The site on this target, an Immunity protein 35 domain-containing protein from Chitinophagaceae, sets aromatic and aliphatic side chains among lysines and glutamates, across helices, strands and a loop. A binder has to cover the greasy surface while accommodating charges of both signs.

Target sequence: MLNFEQAKVIALSKLKEIENEAKIRLAFFENDTLSFDYGWVFFYQSEEFVKTGDTQNMIGGNAPILIDKYDGNIYLTGTRKDIKEYVKIYSEFKKTWLS

Starting nanobody, numbered sequentially: QVQLQESGGGLVQPGGSLRLSCAASGTIVSKNDMGWYRQAPGKERELVASISSDGVLLYAESVEGRFTISRDNVKNTLYLQMNSLKPEDTAMYYCRDATKDSWGQGTQVTVSS

Co-folded model of the target and the binder:
């Protein structure tokens, strides 16, 4: 089972892949990371928006990164629904697996 | 009683495509939280894709952009369209009705160069 620092390393590696594809610097909202029973959700945006809050720097398609604490698998949520919905659904599928 | 019957697996070359089907009886696919799992030899079963009763989609990062989960309410069937297949996609694939806590028997997908 992963600890938070191990999960953050995985999430950062995925973020760097997304940076390379988008050709824009990205950063996590460090204080907004969601913890739940089966892992963590990492939120990100352009580095400039994270630093300045200037909405002209906001990017789309920045689906949060979900890391499973038991197996380290990465799930990309959508951006069209409340993150709580994605966490609820994932937890339902994971709960019955572990039970 | 709920029955889930997978089909559509087989042997395919890297870069190929397959569509898996999961025909359901005793449950209503469009009303339930449905998913596809896979288990490779020597590995734990993992969630590949899910679609909630409200249409919320979730994909494992390893298959995002290549696999598409969908359902046909008339046929009461869940689908997994798998494109750009890679050897690491080789696994037994299982249909799951998470609302009813029911599993299919699985269908084998083998991607071999």
């Amino acid at each position: 089972m992963l600890n938070f620092e191990q999960a953050k390393v995985i999430a950062l590696s995925k973020l760097k892949e997304i940076e390379n594809e988008a050709k824009i610097r990205l950063a996590f909202f460090e204080n907004d990371t969601l913890s739940f029973d089966y892992g963590w959700v990492f939120f990100y945006q352009s580095e400039e928006f994270v630093k300045t809050g200037d909405t002209q720097n906001m990017i789309g398609g920045n689906a949060p990164i979900l890391i499973d604490k038991y197996d380290g698998n990465i799930y990309l949520t959508g951006t069209r629904k409340d993150i709580k919905e994605y966490v609820k659904i994932y937890s339902e599928f994971k709960k019955t697996w572990l039970s | 009683q709920v029955q889930l019957q997978e089909s559509g697996g087989g042997l395919v070359q890297p870069g190929g495509s397959l569509r898996l089907s999961c025909a359901a009886s005793g449950t209503i696919v469009s009303k339930n939280d449905m998913g596809w799992y896979r288990q490779a030899p020597g590995k734990e079963r993992e969630l590949v894709a899910s679609i909630s009763s409200d249409g919320v989609l979730l994909y494992a990062e390893s298959v995002e952009g290549r696999f598409t989960i969908s359902r046909d309410n008339v046929k009461n069937t869940l689908y997994l369209q798998m494109n750009s297949l890679k050897p690491e996609d080789t696994a037994m694939y299982y249909c799951r009705d998470a609302t009813k806590d029911s599993w299919g028997q699985g269908t084998q997908v083998t991607v071999s160069s």

All structures here are computed, as is every verdict on whether binding rises, falls or holds. Each variant is compared with the working design, the best so far. Mutated residues belong to the binder, and the partners they touch belong to the target.

## Variant 1: D33K+V56W+R96S

D33 in CDR1 rests on E92 and F93, V56 in CDR2 on K81 and Y86, and R96 in CDR3 hydrogen-bonds to target T96. Predicted engagement wanes sharply. No reliable pose emerges; tryptophan may crowd its site, but the three mutations cannot be separated.

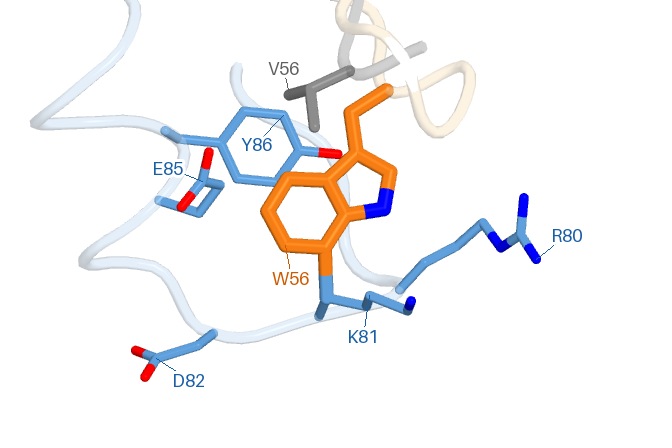
V56W near target K81, E85 and Y86, with the old side chain gray, the new one orange and target residues blue. Throughout, dashed lines are the polar contacts of just the one model drawn; the discussion ignores those that don't recur across predictions.

## Variant 2: G35L+Y59I

G35 in CDR1 grazes F93, and Y59 in CDR2 pairs its backbone with L76. Should both change, recognition is expected to deteriorate. The pose becomes uncertain, and since isoleucine could keep the backbone bond, the contacts offer little explanation.

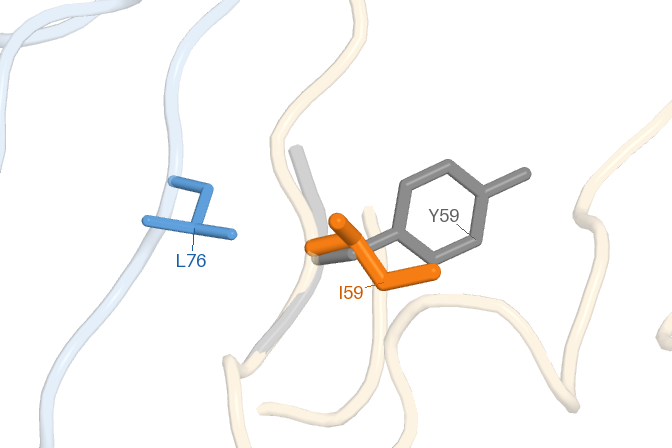
Y59I beside target L76.

## Variant 3: I28T+S52N+A98H

I28 makes no lasting contact, S52 in CDR2 sits against I89, and A98 in CDR3 against E92 and F93. Modeling suggests a large loss of affinity. No dependable complex forms, perhaps because larger polar groups fit poorly against I89 and F93.

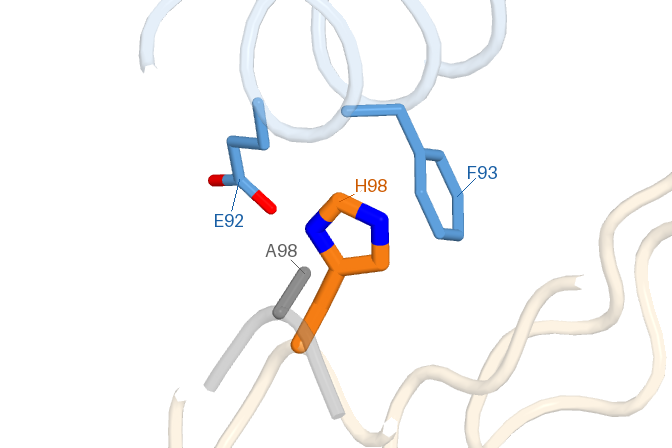
A98H near target E92 and F93.

## Variant 4: G35L+S52D

These mutations replace the glycine skimming F93 and the serine on I89. The predicted outcome against the working design is a heavy loss. The placement is unresolved, though a carboxylate beside hydrophobic I89 and acidic E85 would plausibly be costly.

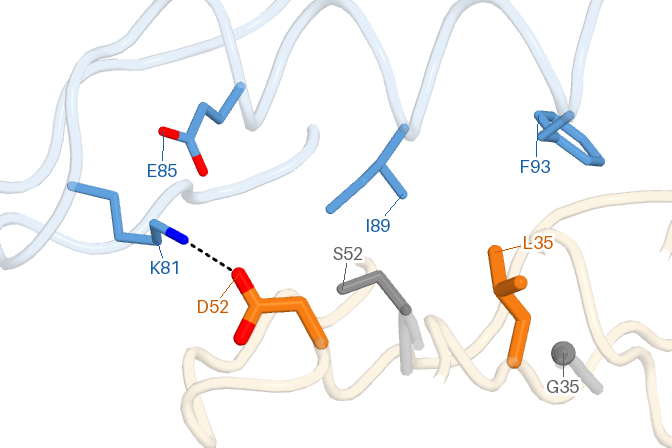
S52D and G35L near target K81, E85, I89 and F93.

## Variant 5: D33E+G35L+S52Y

The three original residues lie along one target helix: D33 on E92 and F93, G35 near F93, and S52 on I89. Computed engagement falls steeply, with no credible pose. Enlarging all three at once may hold the helix away.

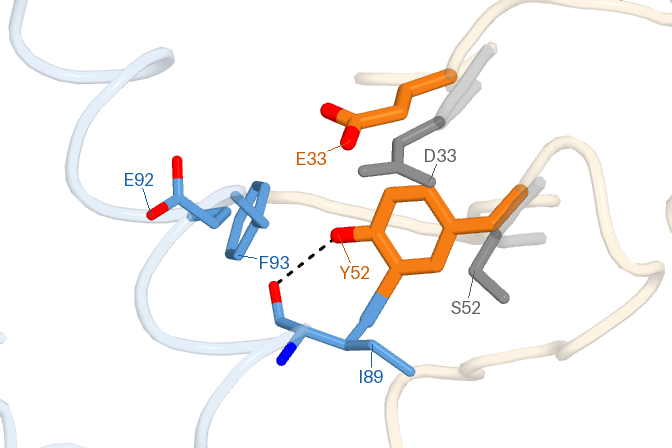
S52Y and D33E near target I89, E92 and F93.

## Variant 6: S52R+Y59D

S52 contacts I89, while Y59 bonds to the L76 backbone. With this pair, recognition is expected to deteriorate badly. The model settles on no clear arrangement; arginine may be too long for position 52, or aspartate may unsettle the binder's strand.

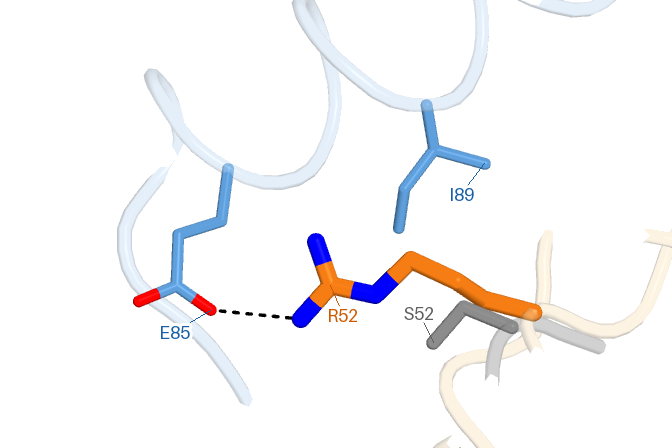
S52R near target E85 and I89.

## Variant 7: G35L+A98N

G35 lies at the edge of F93, and A98 leans on that ring and E92. Modeling suggests that the binder loses much of its affinity. Its position is uncertain, and either leucine's branching or asparagine's polarity could disturb the fit around F93.

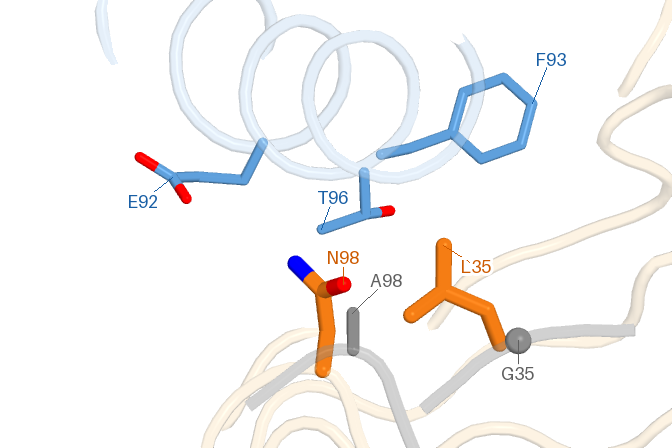
A98N and G35L near target E92, F93 and T96.

## Variant 8: G35R+D101N

G35 only brushes F93, as D101 in CDR3 does target T96. The computed result is a large loss, without a trustworthy pose. Burying arginine's charge against F93 is one possible cause.

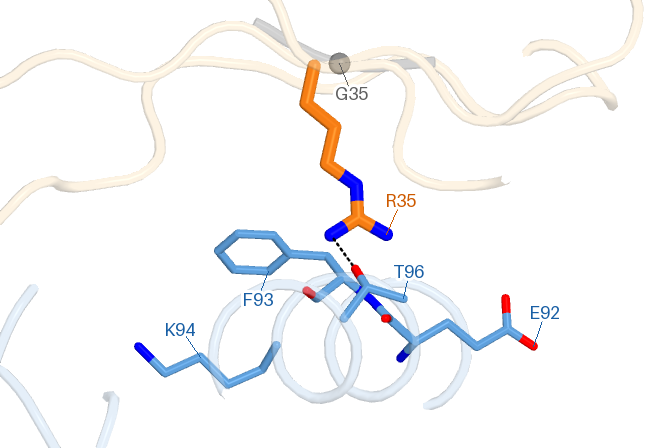
G35R near target E92, F93, K94 and T96.

## Variant 9: L58D+R96D

L58 in CDR2 nestles against Y75 and Y90, and R96 bonds to target T96. Predicted engagement weakens drastically. No convincing pose remains, and exchanging leucine for a charge between two aromatic rings probably sacrifices useful hydrophobic packing.

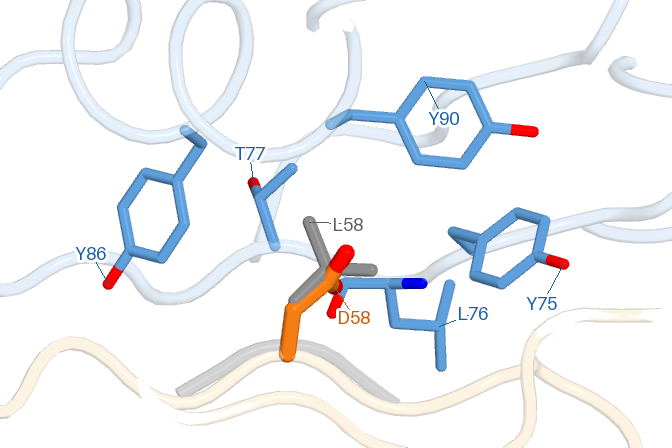
L58D, laid onto the earlier design's pose, near target Y75, Y86 and Y90.

## Variant 10: V56P+T99L

V56 touches K81 and Y86, while T99 in CDR3 scarcely reaches E92. Should these be replaced, recognition is predicted to suffer greatly. The complex is poorly defined, possibly because proline distorts the CDR2 backbone.

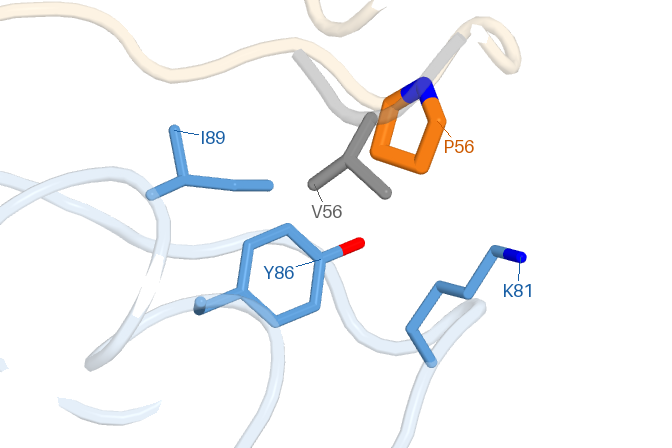
V56P near target K81, Y86 and I89.

## Variant 11: D33A+G35L

D33 lies on F93 and near the like charge of E92, and G35 skims F93. Modeling indicates a steep drop in affinity, with no settled pose. Removing the repulsion does not rescue G35L, which has now accompanied several losses but has never been tested alone.

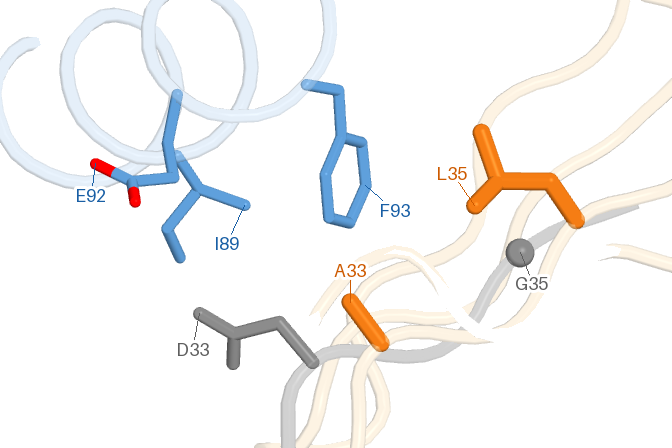
D33A and G35L near target I89, E92 and F93.

## Variant 12: V56A+L58I

V56 meets K81 and Y86, and L58 meets Y75 and Y90. The predicted outcome is a large gain, and this becomes the working design.

A56 keeps both partners with less bulk. I58 retains the two tyrosines and also reaches Y86 and I89. Isoleucine branches closer to the backbone, which may fill this hydrophobic hollow better, while alanine may let the loop settle closer. The credit belongs to the pair.

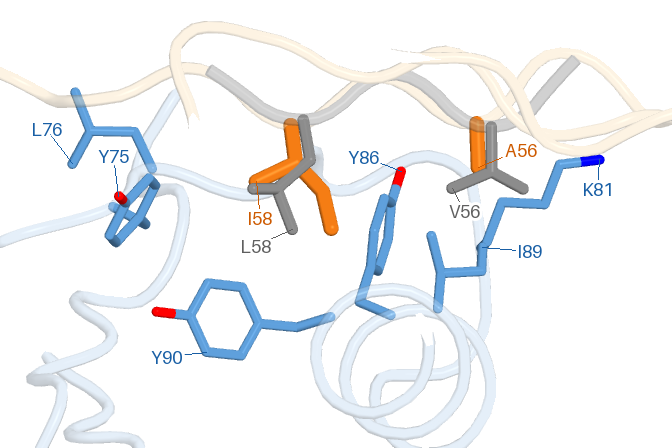
L58I and V56A among target Y75, K81, Y86, I89 and Y90.

## Variant 13: D54W+A56R

In the working design, D54 in CDR2 forms a salt bridge with K81 near acidic E85, and A56 rests on K81 and Y86. Computed engagement wanes severely, leaving no reliable pose. Losing the bridge while placing a long cation beside K81 could explain it.

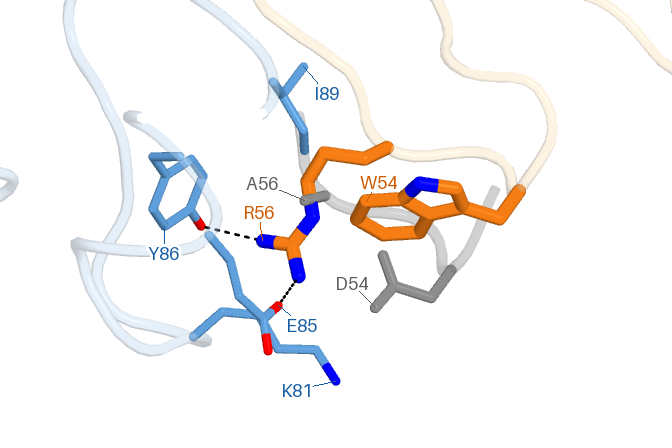
A56R and D54W near target K81, E85, Y86 and I89.

## Variant 14: G35Y+D54N+L57T

G35 grazes F93, D54 pairs with K81, and L57 lightly touches L76, T77, G78 and Y86. With all three mutations, recognition is expected to deteriorate.

Y35 packs against I89 and F93 and hydrogen-bonds to E92 and the I89 backbone. N54 gives up the salt bridge for hydrogen bonds to K81 and E85, and T57 remains peripheral. Binder D33 gains a salt bridge to K88, while binder Y37 and E46 lose hydrogen bonds. The missing charge at 54 may outweigh the new contacts, but it is not isolated.

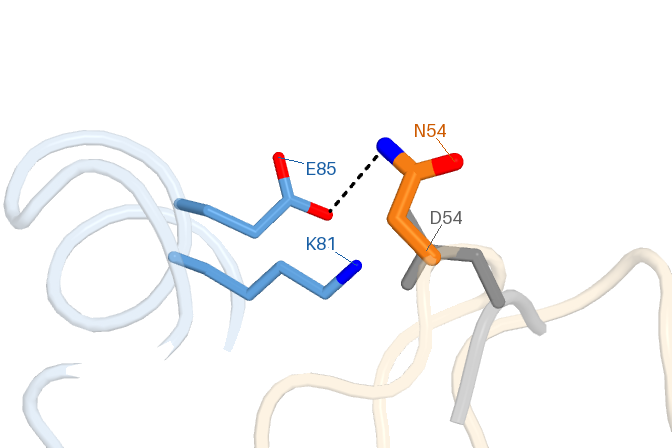
D54N beside target K81 and E85.

## Variant 15: G35Y+R96A

G35 and R96 each make only glancing contact with F93 in the working design. Modeling suggests that the binder gains affinity, and both mutations are carried forward.

Y35 again covers I89 and F93 and bonds to the I89 backbone, while A96 has no steady partner. Binder D33 shifts from F93 to I89 and pairs with K88, and binder S52 bonds to E85. The Y37 and E46 hydrogen bonds disappear again. Tyrosine offers a flat ring and a hydroxyl, a combination that leucine and arginine lack. Removing R96 may make room for it, although keeping D54 or L57 could also explain the contrast with variant 14.

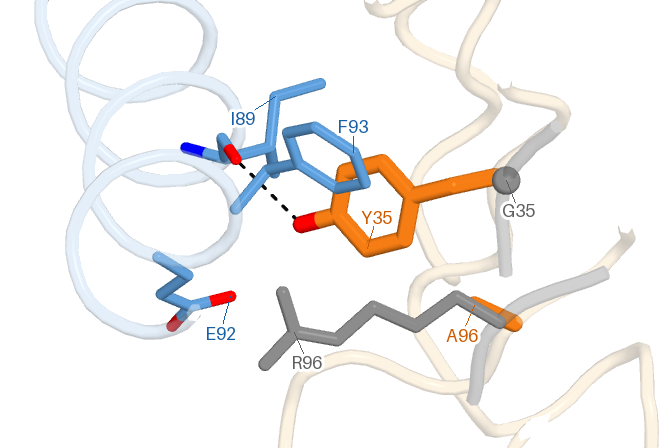
G35Y and R96A near target I89, E92 and F93.

## Variant 16: N32S+L57T+A98V

N32 in CDR1 has no stable contact, L57 skirts L76 through G78 and Y86, and the A98 backbone now bonds to target T96. The computed outcome is a gain, so all three join the working design.

V98 packs on E92 and F93 in place of that bond, while S32 and T57 leave their contacts unchanged. A compact nonpolar group probably suits F93 better than histidine or asparagine, though indirect help from the other two mutations remains possible.

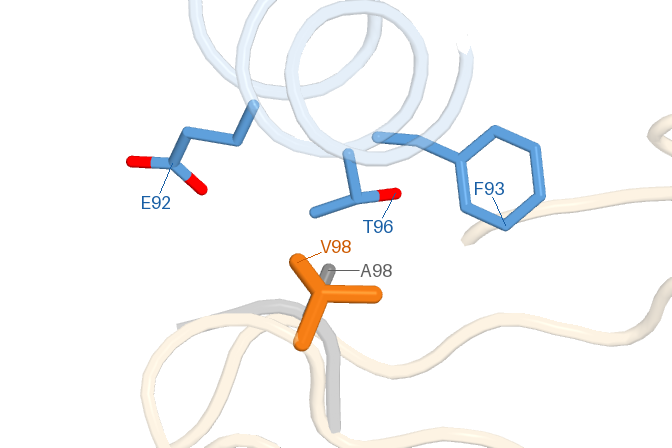
A98V near target E92, F93 and T96.

## Variant 17: D33E+S52R+T99P

D33 now pairs with K88 and touches I89, S52 bonds to E85 and contacts I89, and T99 brushes E92. Predicted engagement collapses, and no dependable pose survives. Longer side chains may overshoot these close polar contacts, and proline may bend CDR3.

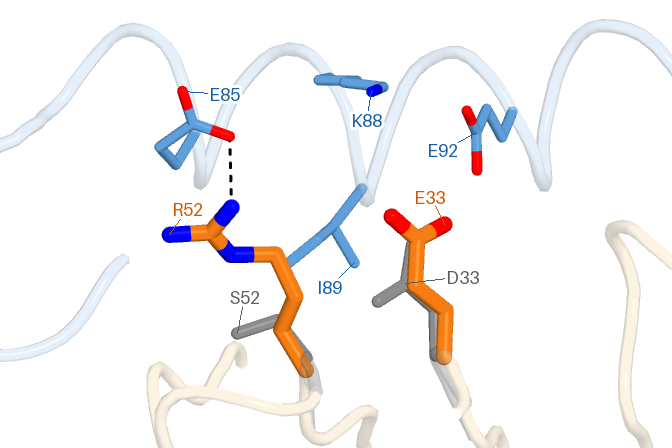
S52R and D33E near target E85, K88, I89 and E92.

## What the target asks for

The best design is variant 16, carrying N32S+G35Y+V56A+L57T+L58I+R96A+A98V. It has a confidently modeled interface and is predicted to bind far better than the start.

Final sequence: QVQLQESGGGLVQPGGSLRLSCAASGTIVSKSDMYWYRQAPGKERELVASISSDGATIYAESVEGRFTISRDNVKNTLYLQMNSLKPEDTAMYYCADVTKDSWGQGTQVTVSS

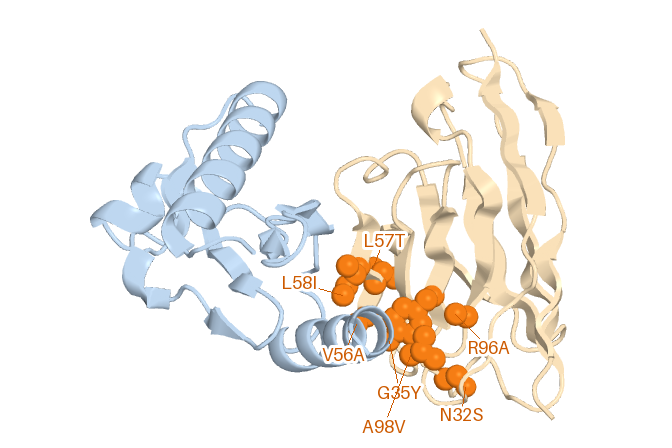
The final complex, with the target pale blue, the binder pale orange and side chains that differ from the start as orange spheres.

The predictions favor close hydrophobic coverage of target Y75, Y86, I89, Y90 and F93. On the binder, that means isoleucine at 58, a small alanine at 56, valine at 98, and tyrosine at 35 together with alanine at 96. Binder framework residues Y37, R45, L47 and W103 extend this surface, reaching as far as target W97.

Around that core, the models favor short polar side chains on the binder: D33 for target K88, S52 for E85, and D54, whose backbone bonds to K81 in the final design. Binder L47, Y59 and E61 make backbone bonds with target I74 through L76, and E61 also pairs with K14.

The predictions disfavor leucine or arginine at binder position 35, enlarging 52, bulk or proline at 56, an acid at 58, and histidine or asparagine at 98. Every variant replacing D33, D54 or Y59 also fares worse. Because mutations always came in groups, these cautions are inferences about the individual positions.